# Fitting a nanobody to a bacterial cupin domain

This site on a bacterial cupin type-2 domain-containing protein posed a problem of mixed chemistry. Aliphatic side chains from several strands lay alongside two histidines, with prolines and charged residues nearby. A binder had to cover nonpolar surface without leaving polar groups short of partners.

Target sequence: MDHKHSTPTHQALDVAPFGARLSAAHSSVLFKAEDLEVIRVVLRHGQTLPPHRVPGSVSLQCLEGRLEVMIGQTVHELSAKQLIHLPANMPHAVRALEDSSAIATIVLCSA

Starting nanobody: QVQLQESGGGLVQAGGSLRLSCAASGTTIEDNAMGWYRQAPGKEREFVATISGDGITRYADSVKGRFTISRDNAKNTVYLQMNSLKPEDTAVYYCAVFVPDEDSYYLFNTYWGQGTQVTVSS

The predicted pose of the binder on its target:
Amino acid sequence: MDHKHSTPTHQALDVAPFGARLSAAHSSVLFKAEDLEVIRVVLRHGQTLPPHRVPGSVSLQCLEGRLEVMIGQTVHELSAKQLIHLPANMPHAVRALEDSSAIATIVLCSA
Amino acid sequence: QVQLQESGGGLVQAGGSLRLSCAASGTTIEDNAMGWYRQAPGKEREFVATISGDGITRYADSVKGRFTISRDNAKNTVYLQMNSLKPEDTAVYYCAVFVPDEDSYYLFNTYWGQGTQVTVSS
Repeated sequence: MDHKHSTPTHQALDVAPFGARLSAAHSSVLFKAEDLEVIRVVLRHGQTLPPHRVPGSVSLQCLEGRLEVMIGQTVHELSAKQLIHLPANMPHAVRALEDSSAIATIVLCSA
Repeated sequence: QVQLQESGGGLVQAGGSLRLSCAASGTTIEDNAMGWYRQAPGKEREFVATISGDGITRYADSVKGRFTISRDNAKNTVYLQMNSLKPEDTAVYYCAVFVPDEDSYYLFNTYWGQGTQVTVSS
């Protein structure tokens, strides 16, 4: 079974904002290791990541656009150049207030 | 393949109630997040309500206290109970299921229903 690493380990990945290319951009796994997963998240205006939990600590960094991160009853707005930390297994949802891209870095706690 | 079929829409007087249903096939909704969205003419599709796989609910401010999302895993169906309806609730209501991507904990494949019209007359 093919396990995809979009880019070889140890090579620099371009994570600049897509800018004009955002309309054609799609979410992708930038790289995945046993203890770390990094995802380029693309959400169109109004699109969401549903309420979910991840078995690892998450850093979500907004690169362009504007996001809401919903944690329990609290809504945190996340603009370009801002990031938020979500502890492992903390339920949260994300909604794009405009076309956005972000980097999600997940630290996986494997036994 | 994943398919969603909404039902329960219709015409209702302001202050009335409707219950929307969304039956899923091609996937089990157990443990998956589900949601309701709506789109009024000339406006963008907007969030209404979601329920996580473990039952955590969230609502848009405009519907809190009036709408309730729930699900029945045995029937593979999600519901939206809409009470105290207002003319501004008039829209096509869409069901969504968020199926986790097998390559990532943070990506989802979203599947949409065809929509059901809700019209609230004053």

Numbering runs sequentially along each chain, without an antibody scheme. Initially, the nanobody's CDR3 loop set Tyr106 among the target's aliphatic residues and histidines, while CDR2 met target Pro51, Arg53, Met70 and Pro91. Each trial altered the template, the best design up to that point. All structures and binding outcomes here were computed, and none was measured in an experiment.

## Trial 1

Four CDR3 swaps, Tyr105 to His, Tyr106 to Ser, Leu107 to Thr and Phe108 to Val, came out far behind in the prediction. The original residues had covered much of the site, including target Ile39, Pro50, His52 and Val54. The variant could not be placed reliably, perhaps because so much nonpolar surface vanished at once.

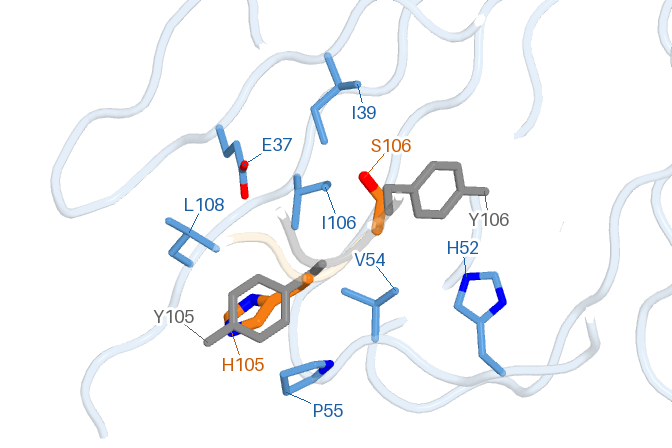
Tyr106 to Ser and Tyr105 to His, with old side chains gray, new ones orange, and target residues including Glu37, His52 and Val54 blue. Only one of the repeated predictions is pictured each time, with dashes for its possible hydrogen bonds; the description keeps to bonds found in a majority of the models.

## Trial 2

Arg58 to Ser in CDR2, with Tyr106 to Gln, left predicted binding about level, and the template stayed. Ser58 only grazed target Met70, where arginine had packed. Gln106 reached fewer nonpolar residues but hydrogen-bonded to target His52 as well as His92, which may have compensated.

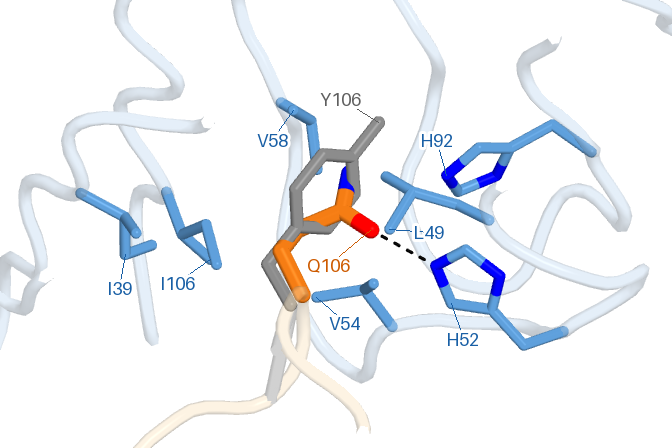
Tyr106 to Gln among target Ile39, His52, Val54 and His92.

## Trial 3

With Ala33 to Phe in CDR1 and Phe108 to Tyr, the nanobody was predicted to bind more weakly. Phe33 extended beyond target Pro50 to Pro51 and His52, and Tyr108 kept the old ring's partners. However, binder Thr50 and Ile56 lost target Pro51 and Pro91, respectively, suggesting that added bulk displaced CDR2.

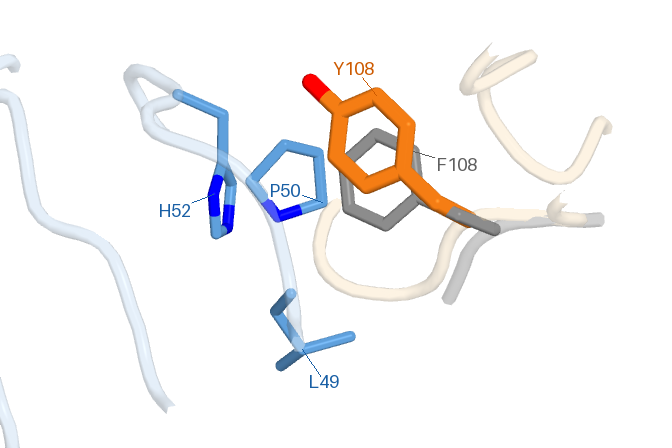
Phe108 to Tyr beside target Leu49, Pro50 and His52.

## Trial 4

Asp54 to Val in CDR2 and Phe108 to Met together came out behind in the prediction. They removed a salt bridge to target Arg53 and a ring lying against target Pro50 and His52. Either loss could have mattered, but no dependable bound structure emerged.

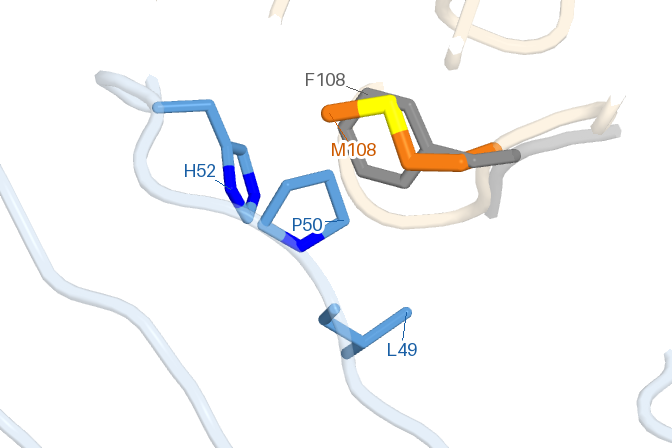
Phe108 to Met near target Leu49, Pro50 and His52.

## Trial 5

Tyr105 to His and Thr110 to Glu, both in CDR3, came out ahead in the prediction and entered the template. His105 gave up target Val54 but kept the backbone hydrogen bond to target Glu37 and added another through its side chain. Glu110 hydrogen-bonded to target Gln47, whereas threonine had lacked a steady partner. Either new polar link could have supplied the gain.

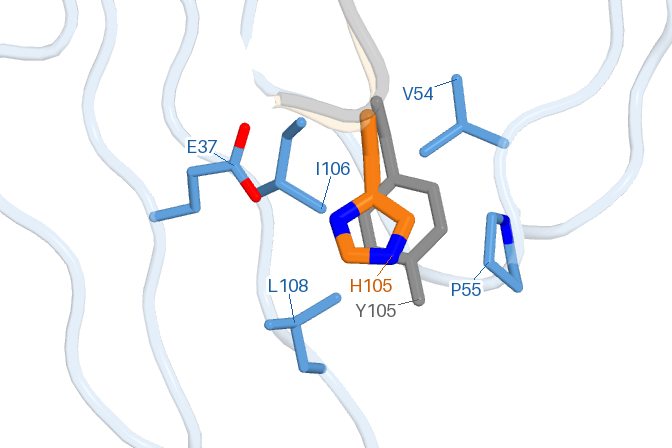
Tyr105 to His beside target Glu37, Val54, Pro55 and Leu108.

## Trial 6

The variant carrying Arg58 to Tyr and Tyr106 to Trp was predicted to bind more tightly and became the template. Tyr58 retained target Met70, added Pro51 and Ala93, and hydrogen-bonded to the backbone of target Gly72. Trp106 traded target Val54 for Ile39, Leu60 and Val94, and bonded to both histidines. A broad indole with a polar NH plausibly suited this mixed pocket, although neither swap was tested alone.

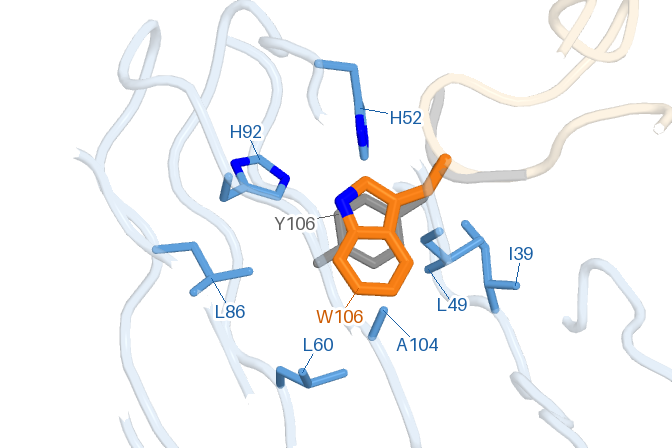
Tyr106 to Trp among target Ile39, Leu49, His52, Leu60 and His92.

## Trial 7

Tyr58 to Phe, with Asp103 to Leu in CDR3, fell behind in the prediction. Phe58 touched more target residues but lacked the hydroxyl for bonding to target Gly72. Leu103 preserved a backbone bond to target Lys32 while removing a negative charge near it. The extra packing apparently did not repay these polar losses.

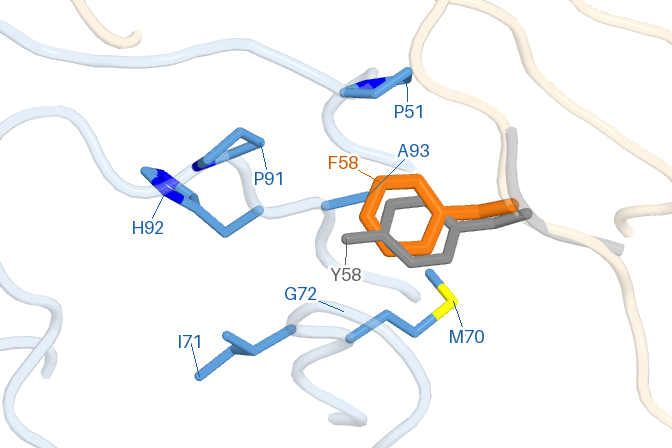
Tyr58 to Phe near target Pro51, Met70, Gly72 and Ala93.

## Trial 8

The CDR3 swaps Phe98 to Tyr and Asp101 to Arg made little difference to predicted binding and were set aside. Either ring at 98 rested on target Pro50. Arg101 lost aspartate's contact with target His3 and merely brushed Ser27, while binder Asp103 lost its bond to target Lys32, suggesting that these contacts contributed little.

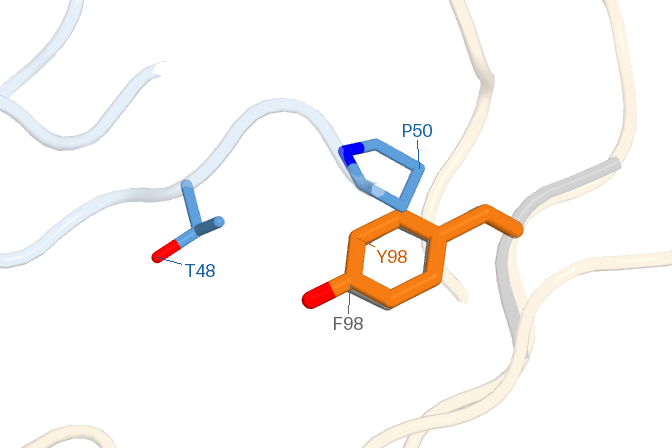
Phe98 to Tyr beside target Thr48 and Pro50.

## Trial 9

Gly53 to Ser, Phe98 to Tyr, Pro100 to Leu and Asp101 to Arg came out ahead in the prediction, and all four joined the template. This time Tyr98 hydrogen-bonded to target Thr48 while staying on Pro50. Only Ser53 in CDR2 and Leu100 in CDR3 distinguished this variant from the previous one, yet neither position held a steady target contact. They may have acted through loop shape, since glycine and proline strongly influence backbone geometry.

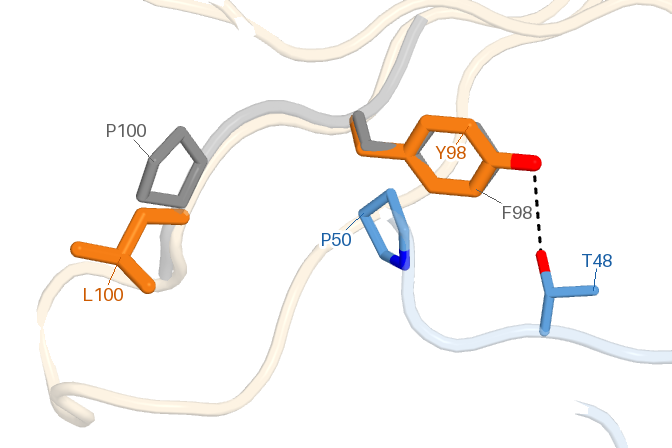
Phe98 to Tyr and Pro100 to Leu, with target Thr48 and Pro50.

## Trial 10

Combining Thr50 to His, Tyr98 to His, Asp103 to Phe and His105 to Met gave much weaker predicted binding. His50 in CDR2 gained a hydrogen bond to target Thr48 as position 98 lost its own. Met105 could not reproduce the side-chain bond to target Glu37, and binder Glu110 lost target Gln47. Although Phe103 recovered a backbone bond to target Lys32, the disrupted polar contacts may have counted for more.

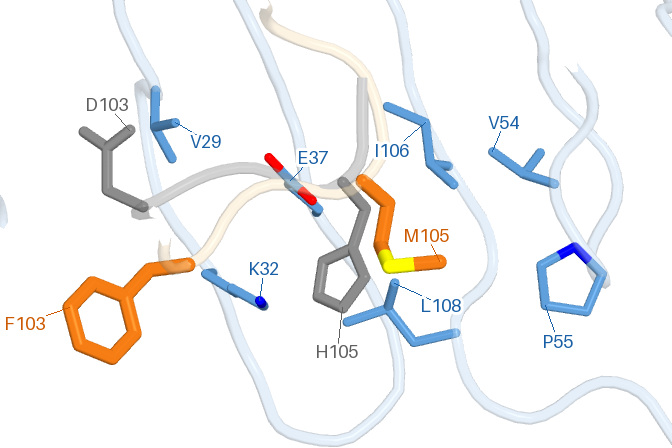
His105 to Met and Asp103 to Phe near target Lys32, Glu37 and Pro55.

## Trial 11

Glu30 to Arg in CDR1 and Val99 to Arg in CDR3 finished about even with the template in the prediction and were not kept. Neither position engaged the target steadily before or after, so the added positive charge apparently found no partner.

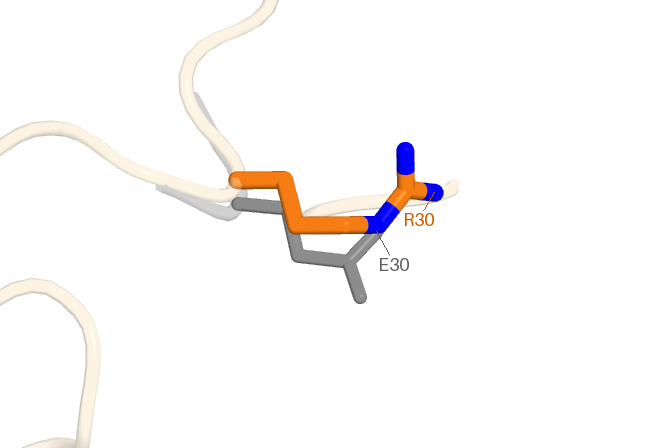
Glu30 to Arg, with no target residue near enough to draw.

## Trial 12

Tyr98 to Leu and Leu107 to Pro put the design far behind in the prediction, with no trustworthy placement on the target. Tyr98 had joined target Thr48 and Pro50, and Leu107 had covered target Ser27, Ser28 and Ile39. Leucine offered no hydroxyl, and proline may also have distorted CDR3.

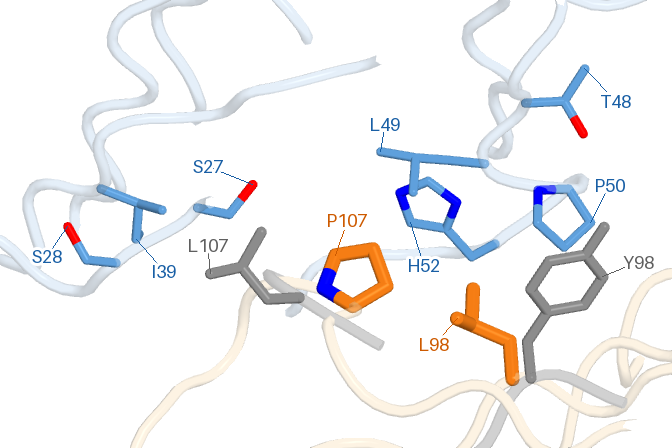
Leu107 to Pro and Tyr98 to Leu near target Ser27, Ile39, Thr48 and Pro50.

## Trial 13

After Thr50 to Ala and Asp54 to Arg, the nanobody was predicted to bind more weakly. Ala50 still met target Pro51, but Arg54 replaced the salt bridge to target Arg53 with two neighboring positive charges. Repulsion was therefore the likelier explanation.

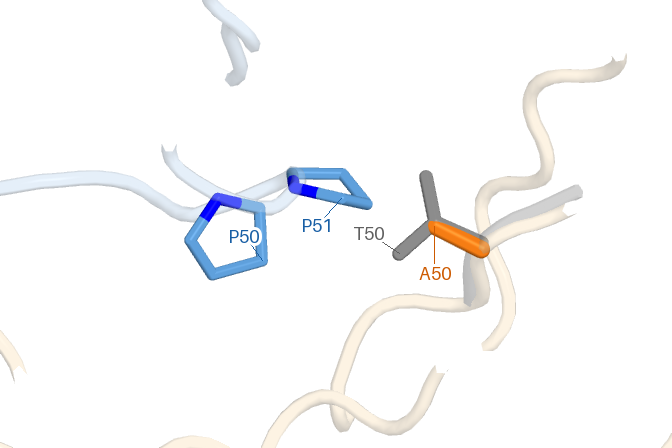
Thr50 to Ala beside target Pro50 and Pro51.

## Trial 14

The prediction placed Tyr58 to Asp with Arg101 to Gln far behind the template. Asp58 scarcely reached target Met70, and binder Trp106 lost target Ile39 and its bond to His52. Because Arg101 had hardly touched the target, removal of the ring at 58 seemed the larger cost.

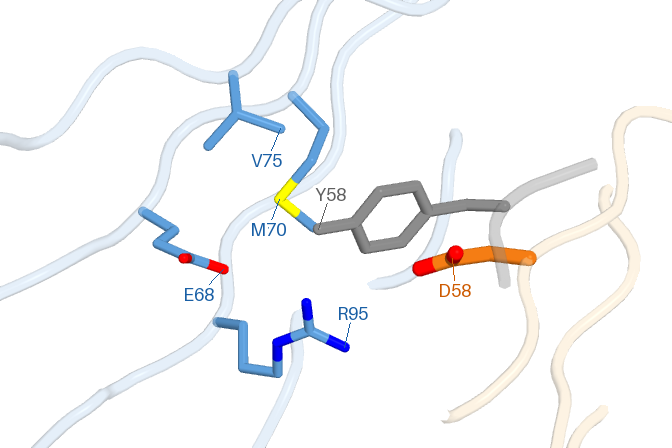
Tyr58 to Asp near target Glu68, Met70, Val75 and Arg95.

## Trial 15

A variant with Ser104 to His and Phe108 to Thr was predicted to bind far more weakly. In CDR3, His104 exchanged serine's hydrogen bond to target Glu37 for packing, and binder His105 lost its backbone bond to that glutamate. Thr108 left target Pro50 and His52, so two parts of the interface changed at once.

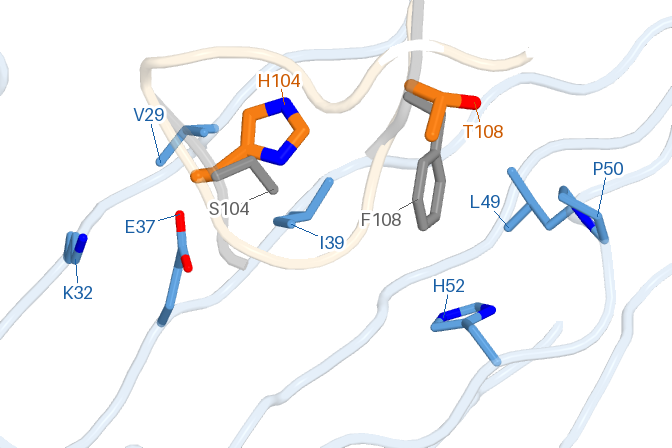
Ser104 to His and Phe108 to Thr with target Glu37, Ile39, Pro50 and His52.

## Trial 16

Ile56 to Arg in CDR2 and Phe108 to Ile came out far behind in the prediction. Ile56 had rested on target Pro91, and Phe108 on target Pro50 and His52. A charged chain and a branched one may have fitted these rings poorly, but the modelled complex was too uncertain to tell.

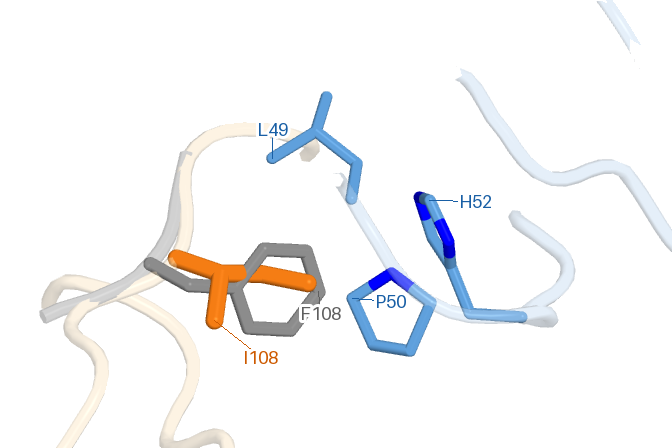
Phe108 to Ile beside target Leu49, Pro50 and His52.

## Trial 17

Tyr58 to Asn with Asp103 to Glu greatly weakened predicted binding. Position 103 remained marginal, whereas Asn58 kept only a trace of the contact with target Met70. Binder framework residue Phe47 also lost target Thr48 and Arg95. As in trial 14, the pattern pointed toward the missing ring.

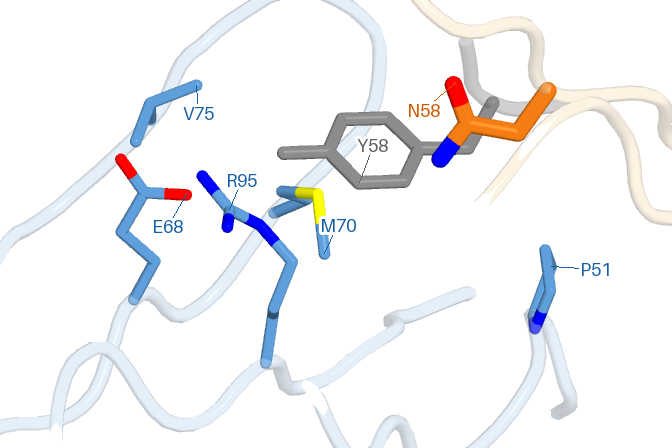
Tyr58 to Asn near target Pro51, Met70 and Arg95.

## What the target wants from a binder

The best design was the template from trial 9, which also carried the swaps of trials 5 and 6. It came out far ahead of the starting nanobody in the prediction, with a confidently modelled interface.

Final sequence: QVQLQESGGGLVQAGGSLRLSCAASGTTIEDNAMGWYRQAPGKEREFVATISSDGITYYADSVKGRFTISRDNAKNTVYLQMNSLKPEDTAVYYCAVYVLREDSHWLFNEYWGQGTQVTVSS

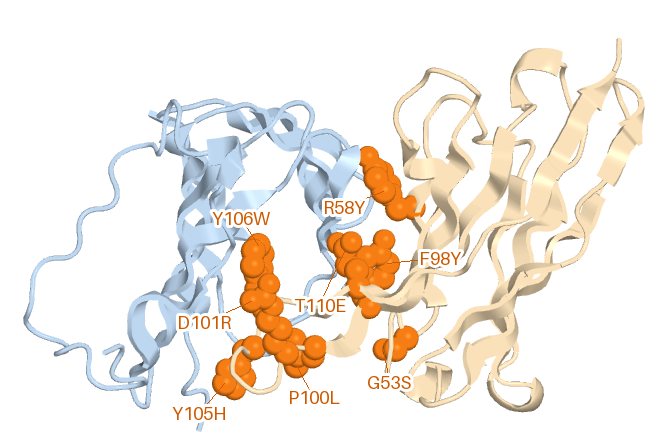
The final complex, with the target pale blue, the binder pale orange and side chains that differ from the start as orange spheres.

Because swaps came in groups, preferences for single positions remain inferences. At the center, the predictions favored a large side chain that could also hydrogen-bond: binder Trp106, among aliphatic residues and target His52 and His92, with binder Leu107 alongside. They favored rings around it, with Phe108 and Tyr98 on target Pro50 and Tyr58 on target Met70.

At the edges, they favored matched polar partners: Asp54 for target Arg53, Ser104 and His105 for target Glu37, and Glu110 for target Gln47. Framework Tyr37 and Glu44 bonded to target Thr48 and His45 but were never varied.

The predictions argued against replacing binder Phe108, Tyr58 or Leu107, or removing the negative charge of Asp54, since every variant that did so fell behind. Extra packing alone was a poor guide, particularly when it came at the price of a hydrogen bond or salt bridge.